User: A glutamate on a leucine-rich helix of this glutaredoxin from Desulfobotulus meets two of a nanobody's binding loops at once. What surrounds it?

Target: MKGTDQNKSDQNKSDTVTLYSLSTCSHCKSTKQLLNECSVAYSFTDVDMLDQEERALILKELRELNPRCSFPTIVINDRVIVGFRENEIREALGL

Starting nanobody: QVQLQESGGGLEQAGDSLRLSCAASGLTISLFSMGWFRQAPGKEREFVAYIDDKGNRKYYTNSVKGRFTISRDNAKNTVYLQMNSLKPEDTAVYYCARGTLLLGITTESSYKYWGQGTQVTVSS

Folding the sequences together gives this model.
């Protein structure tokens, strides 16, 4: 869907998907695989690949969403899913 | 301590161009989406433009689409709003905001830190 002329539709209807991951984590790789296979547009941040200052900042902000600060953490709009919970991820995306 | 400081506002004529800057201190902005909002006198603050952390996704409110461009220079820890073909309706205080990890684009609650604003006035 192209919401080119509706300035408010992205807030309520568009899925914005971001994945916080570790580059070596198997559940994180499984999450990327699921999103890729379902042709879901997403961005990701491999937190272990950030420099020390950036990593500390992301972990601080991530802890507000996921107190365990564990990976993967998937953010779909304003919903947070912790871990590779395939059924929850599919449900949040309407798959 | 995160601070956002807008600059570049001023008095312009309709049809002119102006570039706003938003410099961040206290953290790098490279990990976060950024937004511009504006508040005209007597009105509620409204969304203007959004850019994601990598600069790949940009969104604009309809009234500025085609005239305004949001960009970022992560090395300078700065976000910009290039404002072309200014109209009197663009008169407002412009605020820069840093997004949270929650990804609402147009909603103020999706932004954690806000600048103090810079005034843009466009006369006909």
């Amino acid at each position: 869907m192209k919401g080119t002329d509706q300035n408010k539709s992205d807030q309520n209807k568009s899925d914005t998907v971001t994945l916080y991951s570790l580059s070596t984590c198997s559940h994180c790789k499984s999450t990327k695989q699921l999103l890729n296979e379902c042709s879901v547009a997403y961005s990701f941040t491999d937190v272990d690949m950030l420099d020390q200052e950036e990593r500390a900042l992301i972990l601080k902000e991530l802890r507000e969403l996921n107190p365990r600060c564990s990976f993967p953490t998937i953010v779909i709009n304003d919903r947070v899913i912790v871990g590779f919970r395939e059924n929850e991820i599919r449900e949040a995306l309407g798959l | 301590q995160v601070q956002l400081q807008e600059s570049g506002g001023g008095l312009e004529q309709a049809g002119d161009s102006l570039r706003l800057s938003c410099a961040a201190s206290g953290l790098t902005i490279s990990l976060f989406s950024m937004g511009w909002f504006r508040q005209a006198p007597g009105k509620e603050r409204e969304f203007v433009a959004y850019i994601d952390d990598k600069g790949n996704r940009k969104y604009y409110t309809n009234s500025v689409k085609g005239r305004f461009t949001i960009s970022r220079d992560n090395a300078k820890n700065t976000v910009y709003l290039q404002m072309n073909s200014l109209k009197p309706e663009d008169t407002a205080v412009y605020y820069c905001a840093r997004g949270t990890l929650l990804l609402g684009i147009t909603t103020e609650s999706s932004y954690k830190y806000w600048g103090q604003g810079t005034q843009v006035t466009v006369s006909s």

Expert: That is target E61, numbering each chain sequentially rather than by an antibody scheme. It forms salt bridges with nanobody R98 and K112 in CDR3 and touches F32 in CDR1. Nearby on the target are acidic E54 and E64, hydrophobic L57, I58, L62 and L65, and Y20 on a strand. Every structure and binding verdict here comes from computation, not experiment.

User: The first candidate swaps nanobody L to I at position 27 and F to Y at 32. L27 grazes target L57, while F32 rests on L57, I58 and E61. What happens?

Expert: It underperforms the starting design in silico, with no reliable placement on the target. The added hydroxyl may suit that largely hydrophobic patch poorly, but either swap could be responsible.

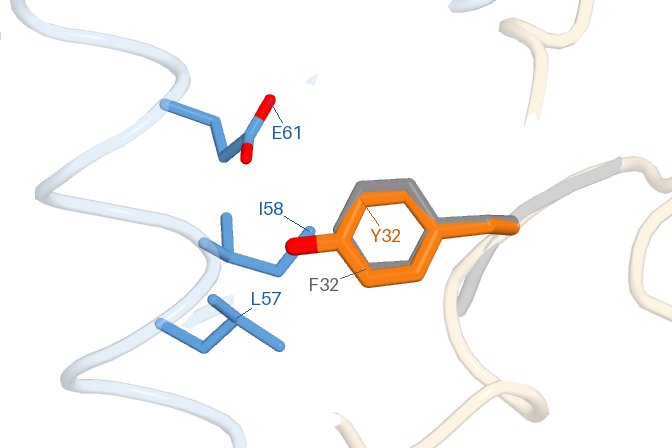
F to Y at 32, overlaid on the earlier pose near L57, I58 and E61, with old side chain gray, new orange and target blue. Here and below, any dashes link polar atoms that lie close in one sampled model; only those that persist from model to model count as bonds in the text.

User: What about T to Q at 28 with L to T at 102? T28 brushes target E54, and L102 lies against L65 and D78.

Expert: The pair is disfavored by the calculation. No trustworthy complex emerges, so contacts cannot explain why.

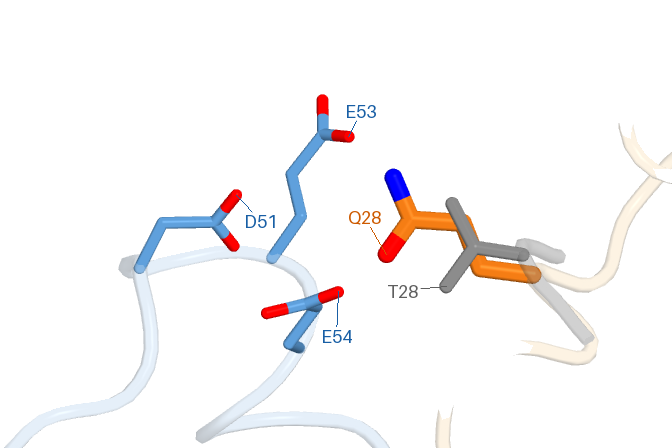
T to Q at 28, overlaid on the earlier pose near target D51, E53 and E54.

User: And S to R at 30 in CDR1, where serine hardly reaches target E54?

Expert: That is predicted to boost binding and becomes the running best. R30 forms a salt bridge with E54, probably because arginine supplies both reach and opposite charge.

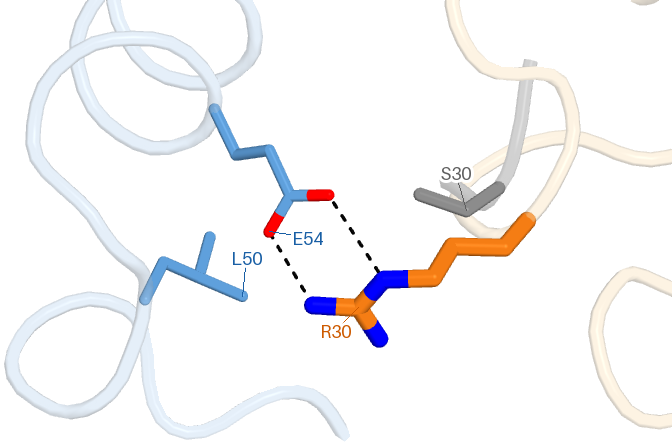
S to R at 30, beside target L50 and E54.

User: Take R to A at 30 and L to D at 31. R30 has that bridge, and L31 nestles against target L50, E54 and I58.

Expert: This is predicted to diminish binding sharply, and no dependable pose is found. Losing the bridge and placing an acid beside E54 could both hurt.

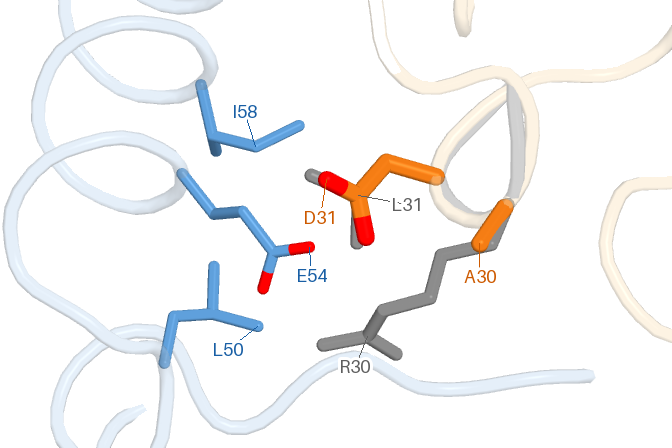
R to A at 30 and L to D at 31, overlaid on the earlier pose near target L50, E54 and I58.

User: How does F to M at 32 fare? The ring currently touches target L57 and E61.

Expert: It is far inferior by the score, with no convincing docking. Flexible methionine may be a poor substitute for a flat, rigid ring against this helix.

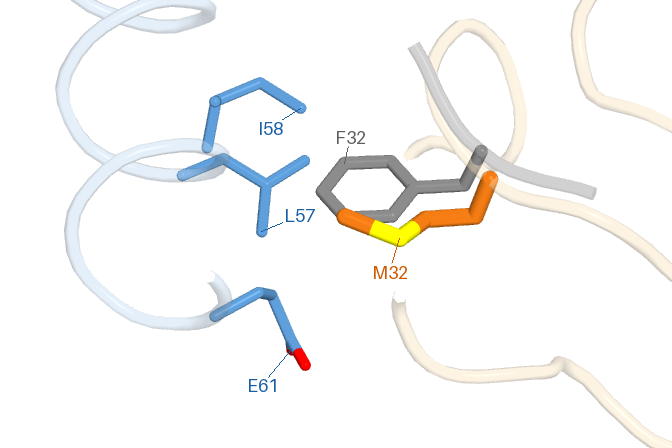
F to M at 32, beside target L57, I58 and E61.

User: In CDR3, consider L to N at 102 and G to R at 104. L102 contacts target L65 and D78, and G104 skims N77.

Expert: The candidate is favored by the calculation, so both swaps join R30 in the running best. N102 keeps leucine's partners and R104 forms a salt bridge with D78, although nanobody L103 loses target T16, V75 and N77. The charge pair plausibly helps, but its share is not isolated.

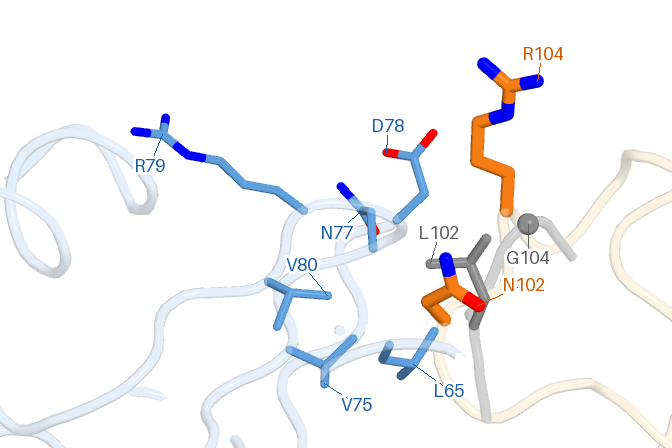
L to N at 102 and G to R at 104, near target L65, N77 and D78.

User: What of R to F at 30, the residue bridging to target E54?

Expert: It is predicted to be harmful. F30 leans on E54 without pairing charges. Nanobody K54 gains a hydrogen bond to target S43, and nanobody L101 reaches I58, but these apparently cannot replace the bridge.

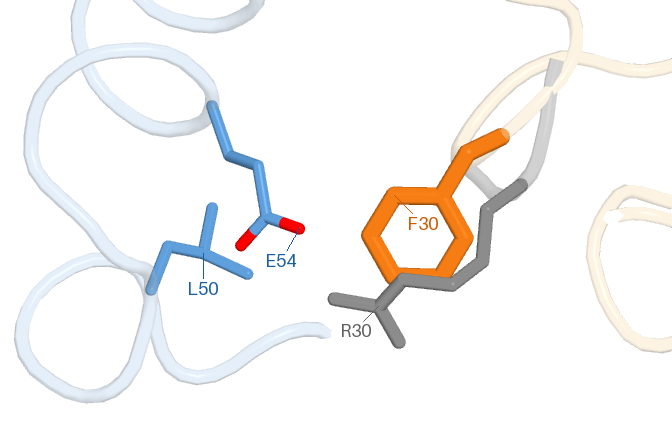
R to F at 30, beside target L50 and E54.

User: And L to Y at 31, which sits against target L50, E54 and I58?

Expert: It underperforms in silico. Y31 keeps those neighbors, but the nanobody shifts and the R30 and R104 salt bridges both break. The larger ring probably fits only by displacing the binder.

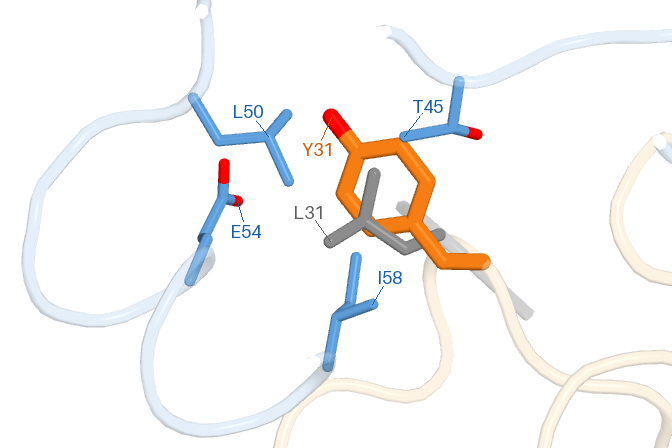
L to Y at 31, near target T45, L50, E54 and I58.

User: What does L to A at 101 do? This CDR3 leucine meets target Y20, E61 and L62.

Expert: The calculation strongly disfavors it and yields no credible pose. Alanine likely leaves a hydrophobic space between strand and helix unfilled.

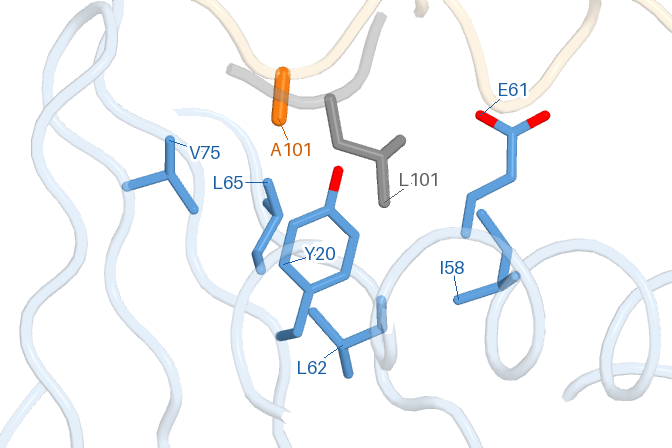
L to A at 101, overlaid on the earlier pose near target Y20, E61 and L62.

User: Suppose R goes to K at 30 and R to G at 98. Their salt bridges are to target E54 and E61, respectively.

Expert: Predicted binding diminishes greatly, and the placement is uncertain. Lysine keeps its charge, so removing a partner of E61 is the likelier cause, though neither swap appears alone.

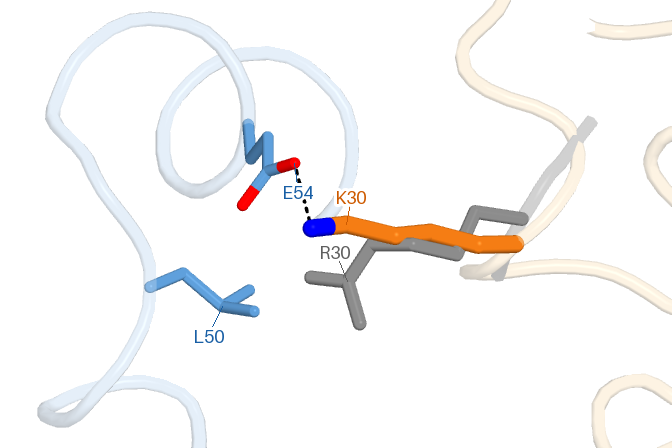
R to K at 30, beside target L50 and E54.

User: How about Y to F at 50 with L to A at 101? Y50, in CDR2, just touches target T16, while L101 contacts Y20, E61 and L62.

Expert: It is much inferior by the score and lacks a reliable pose. Alanine at 101 does that alone, so little is learned about F50.

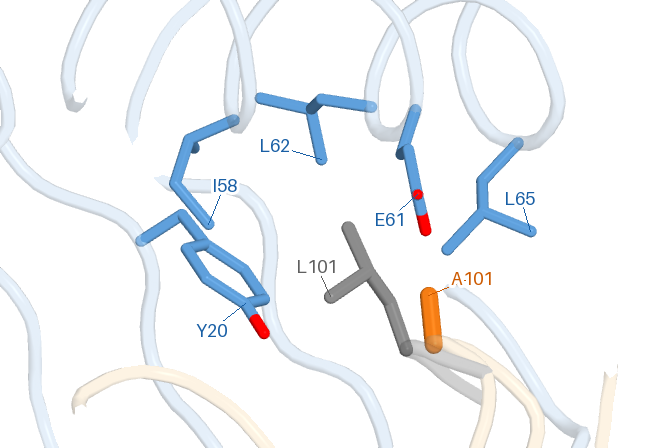
L to A at 101, overlaid on the earlier pose near target Y20, I58 and L65.

User: And Y to V at 50, starting from that light touch on target T16?

Expert: It is predicted to be very harmful. The pose moves, and V50 holds no consistent target contact. So faint an original contact hardly explains this; the ring may support the nanobody's own loops.

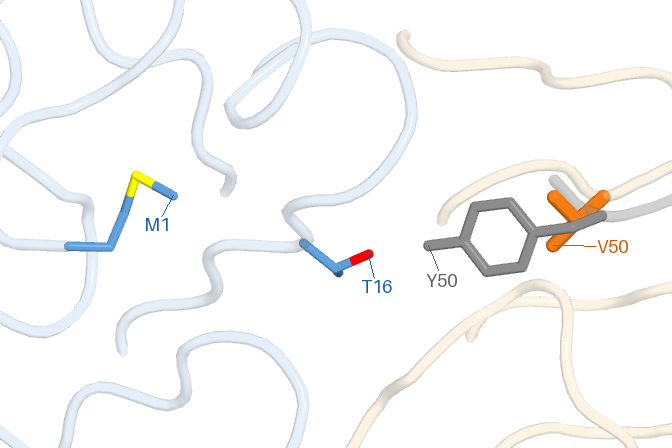
Y to V at 50, near target M1 and T16.

User: Consider R to V at 57 in CDR2. The arginine hydrogen-bonds to the backbone of target D15 and A41 and lies against A41.

Expert: It is predicted to be harmless, though no gain, so the running best stands. V57 has no lasting contact, suggesting that those hydrogen bonds add little overall.

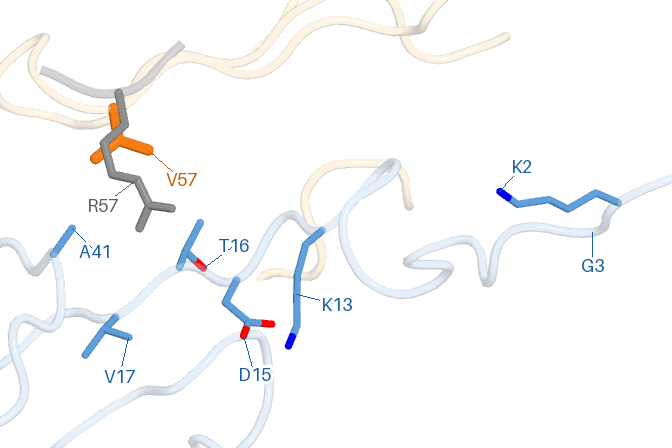
R to V at 57, near target D15, T16 and A41.

User: What about K to D at 54 and N to I at 102? Nanobody K54 hydrogen-bonds to the target's F44 backbone, and N102 touches L65 and D78.

Expert: The pair underperforms badly in silico. In a shifted pose, D54 loses steady contact, I102 adds target V80 to its partners, and nanobody Y59 meets N12. Aspartate cannot donate lysine's hydrogen bond, which may matter, but the swaps' effects are entangled.

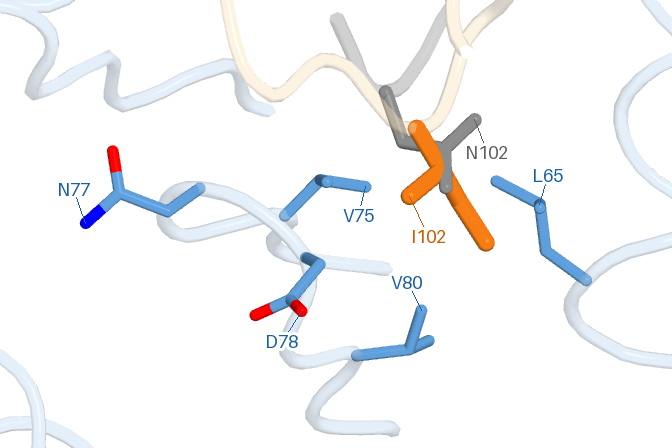
N to I at 102, near target L65, D78 and V80.

User: And Y to M at 59, a CDR2 position without a regular target partner?

Expert: It is about level by the score and is not kept. M59 finds no partner either, probably explaining the indifference, although the pose moves and nanobody I105 leaves target T16.

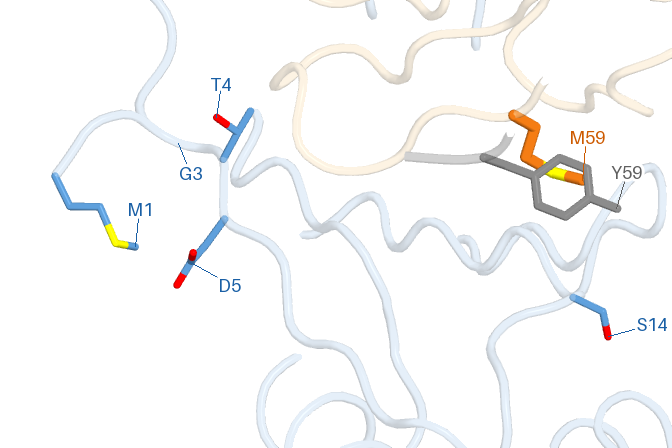
Y to M at 59, near target T4, D5 and S14.

User: What happens with L to R at 101, amid target Y20, E61 and L62?

Expert: It is heavily disfavored by the calculation, with no settled pose. Despite nearby E61, this spot seems to need hydrophobic bulk, consistent with the alanine result.

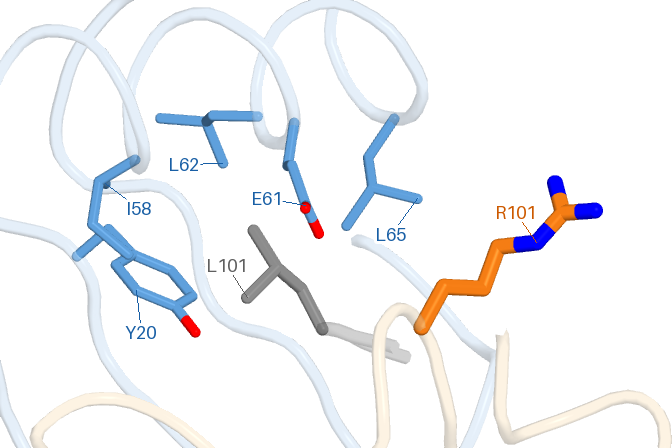
L to R at 101, overlaid on the earlier pose near target Y20, E61 and L62.

User: Take D to Y at 53 and K to W at 54. D53 hydrogen-bonds to target S43, and K54 to the F44 backbone.

Expert: Predicted binding is roughly unchanged, and neither swap is retained. The nanobody shifts, with Y53 lying on target T18 and S43 and hydrogen-bonding to T45, and W54 covering T4, S43 and F44. The new contacts perhaps just offset the old.

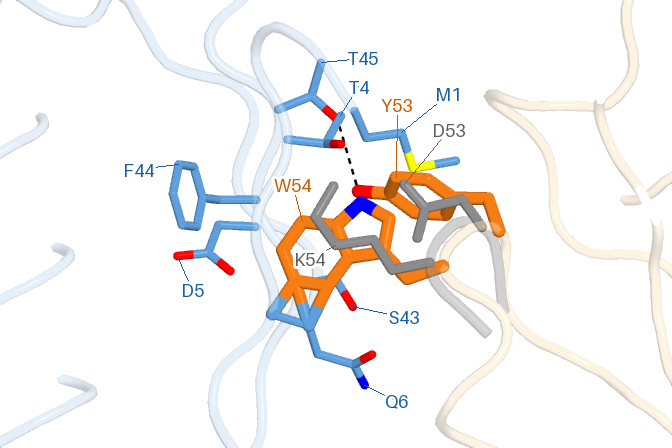
D to Y at 53 and K to W at 54, near target S43, F44 and T45.

User: How do Y to L at 50 and R to I at 57 fare? Y50 grazes target T16, and R57 bonds to the D15 and A41 backbone.

Expert: They are predicted to diminish binding severely, leaving no believable complex. Since valine is tolerated at 57 but not at 50, losing the tyrosine is the stronger suspect.

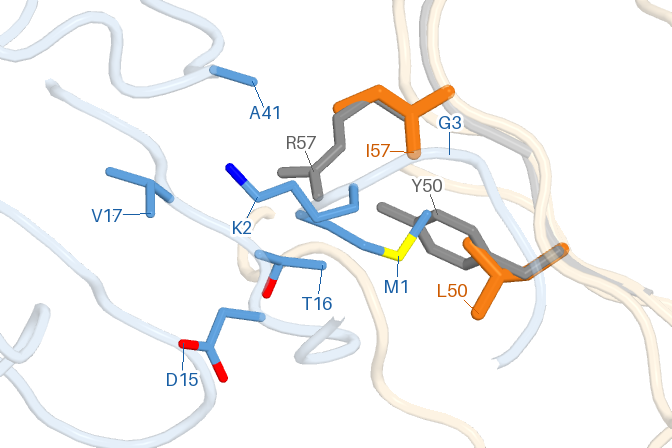
Y to L at 50 and R to I at 57, overlaid on the earlier pose near target D15, T16 and A41.

User: And R to F at 57 with I to V at 105? R57 has those backbone bonds, and I105, in CDR3, rests on target S14 and T16.

Expert: This candidate is far superior by the score and becomes the running best. In a shifted pose, F57 lies across target T16, A41 and Y42, and V105 moves to D78. Nanobody K54 and N56 gain hydrogen bonds to target T45 and S43, and nanobody T100 reaches L65. N102 leaves L65 and D78, and R104 stops resting on D78. The ring may offer a broad surface that valine at 57 lacks, but neither swap can claim sole credit.

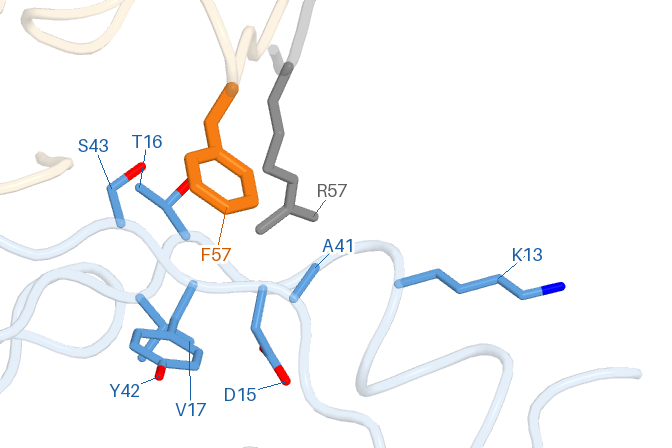
R to F at 57, near target T16, A41 and Y42.

User: Which design is best overall?

Expert: That one, which far outperforms the start in silico and has a confidently predicted interface. It carries R30, F57, N102, R104 and V105.

Final nanobody: QVQLQESGGGLEQAGDSLRLSCAASGLTIRLFSMGWFRQAPGKEREFVAYIDDKGNFKYYTNSVKGRFTISRDNAKNTVYLQMNSLKPEDTAVYYCARGTLNLRVTTESSYKYWGQGTQVTVSS

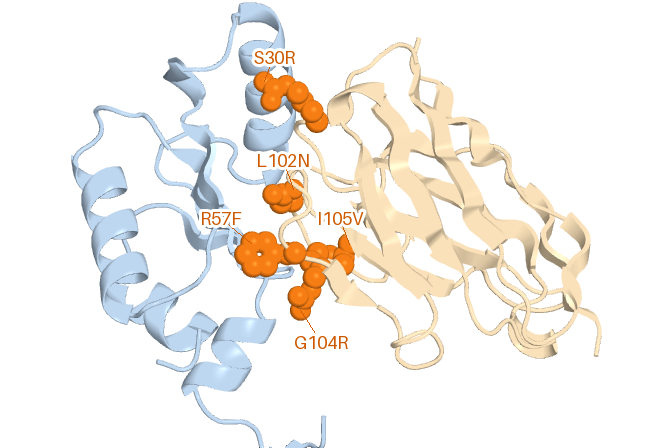
The final complex, target pale blue and nanobody pale orange, with side chains that differ from the start as orange spheres.

User: So what does this target want from a binder?

Expert: The predictions favor hydrophobic packing bordered by positive charge. Nanobody L101 fills the space at target Y20, L62 and L65, while L31 and F32 cover the helix around I58 and E61. Nanobody R30, R98 and K112 pair with target E54, E61 and E64, though only position 30 is varied alone.

In CDR2, the predictions favor keeping Y50 by target T16. The best design adds an aromatic ring at 57 against A41 and Y42, and hydrogen-bonding side chains at 54 and 56 along the S43 to T45 strand. In CDR3, polar N102 ends up bonding to target T18 and Y20, and R104 to S14, T16 and N77, with its earlier D78 bridge gone.

The calculations argue against alanine or arginine at 101, tyrosine at 31, methionine at 32, a small aliphatic residue at 50, and giving up the positive charge at 30.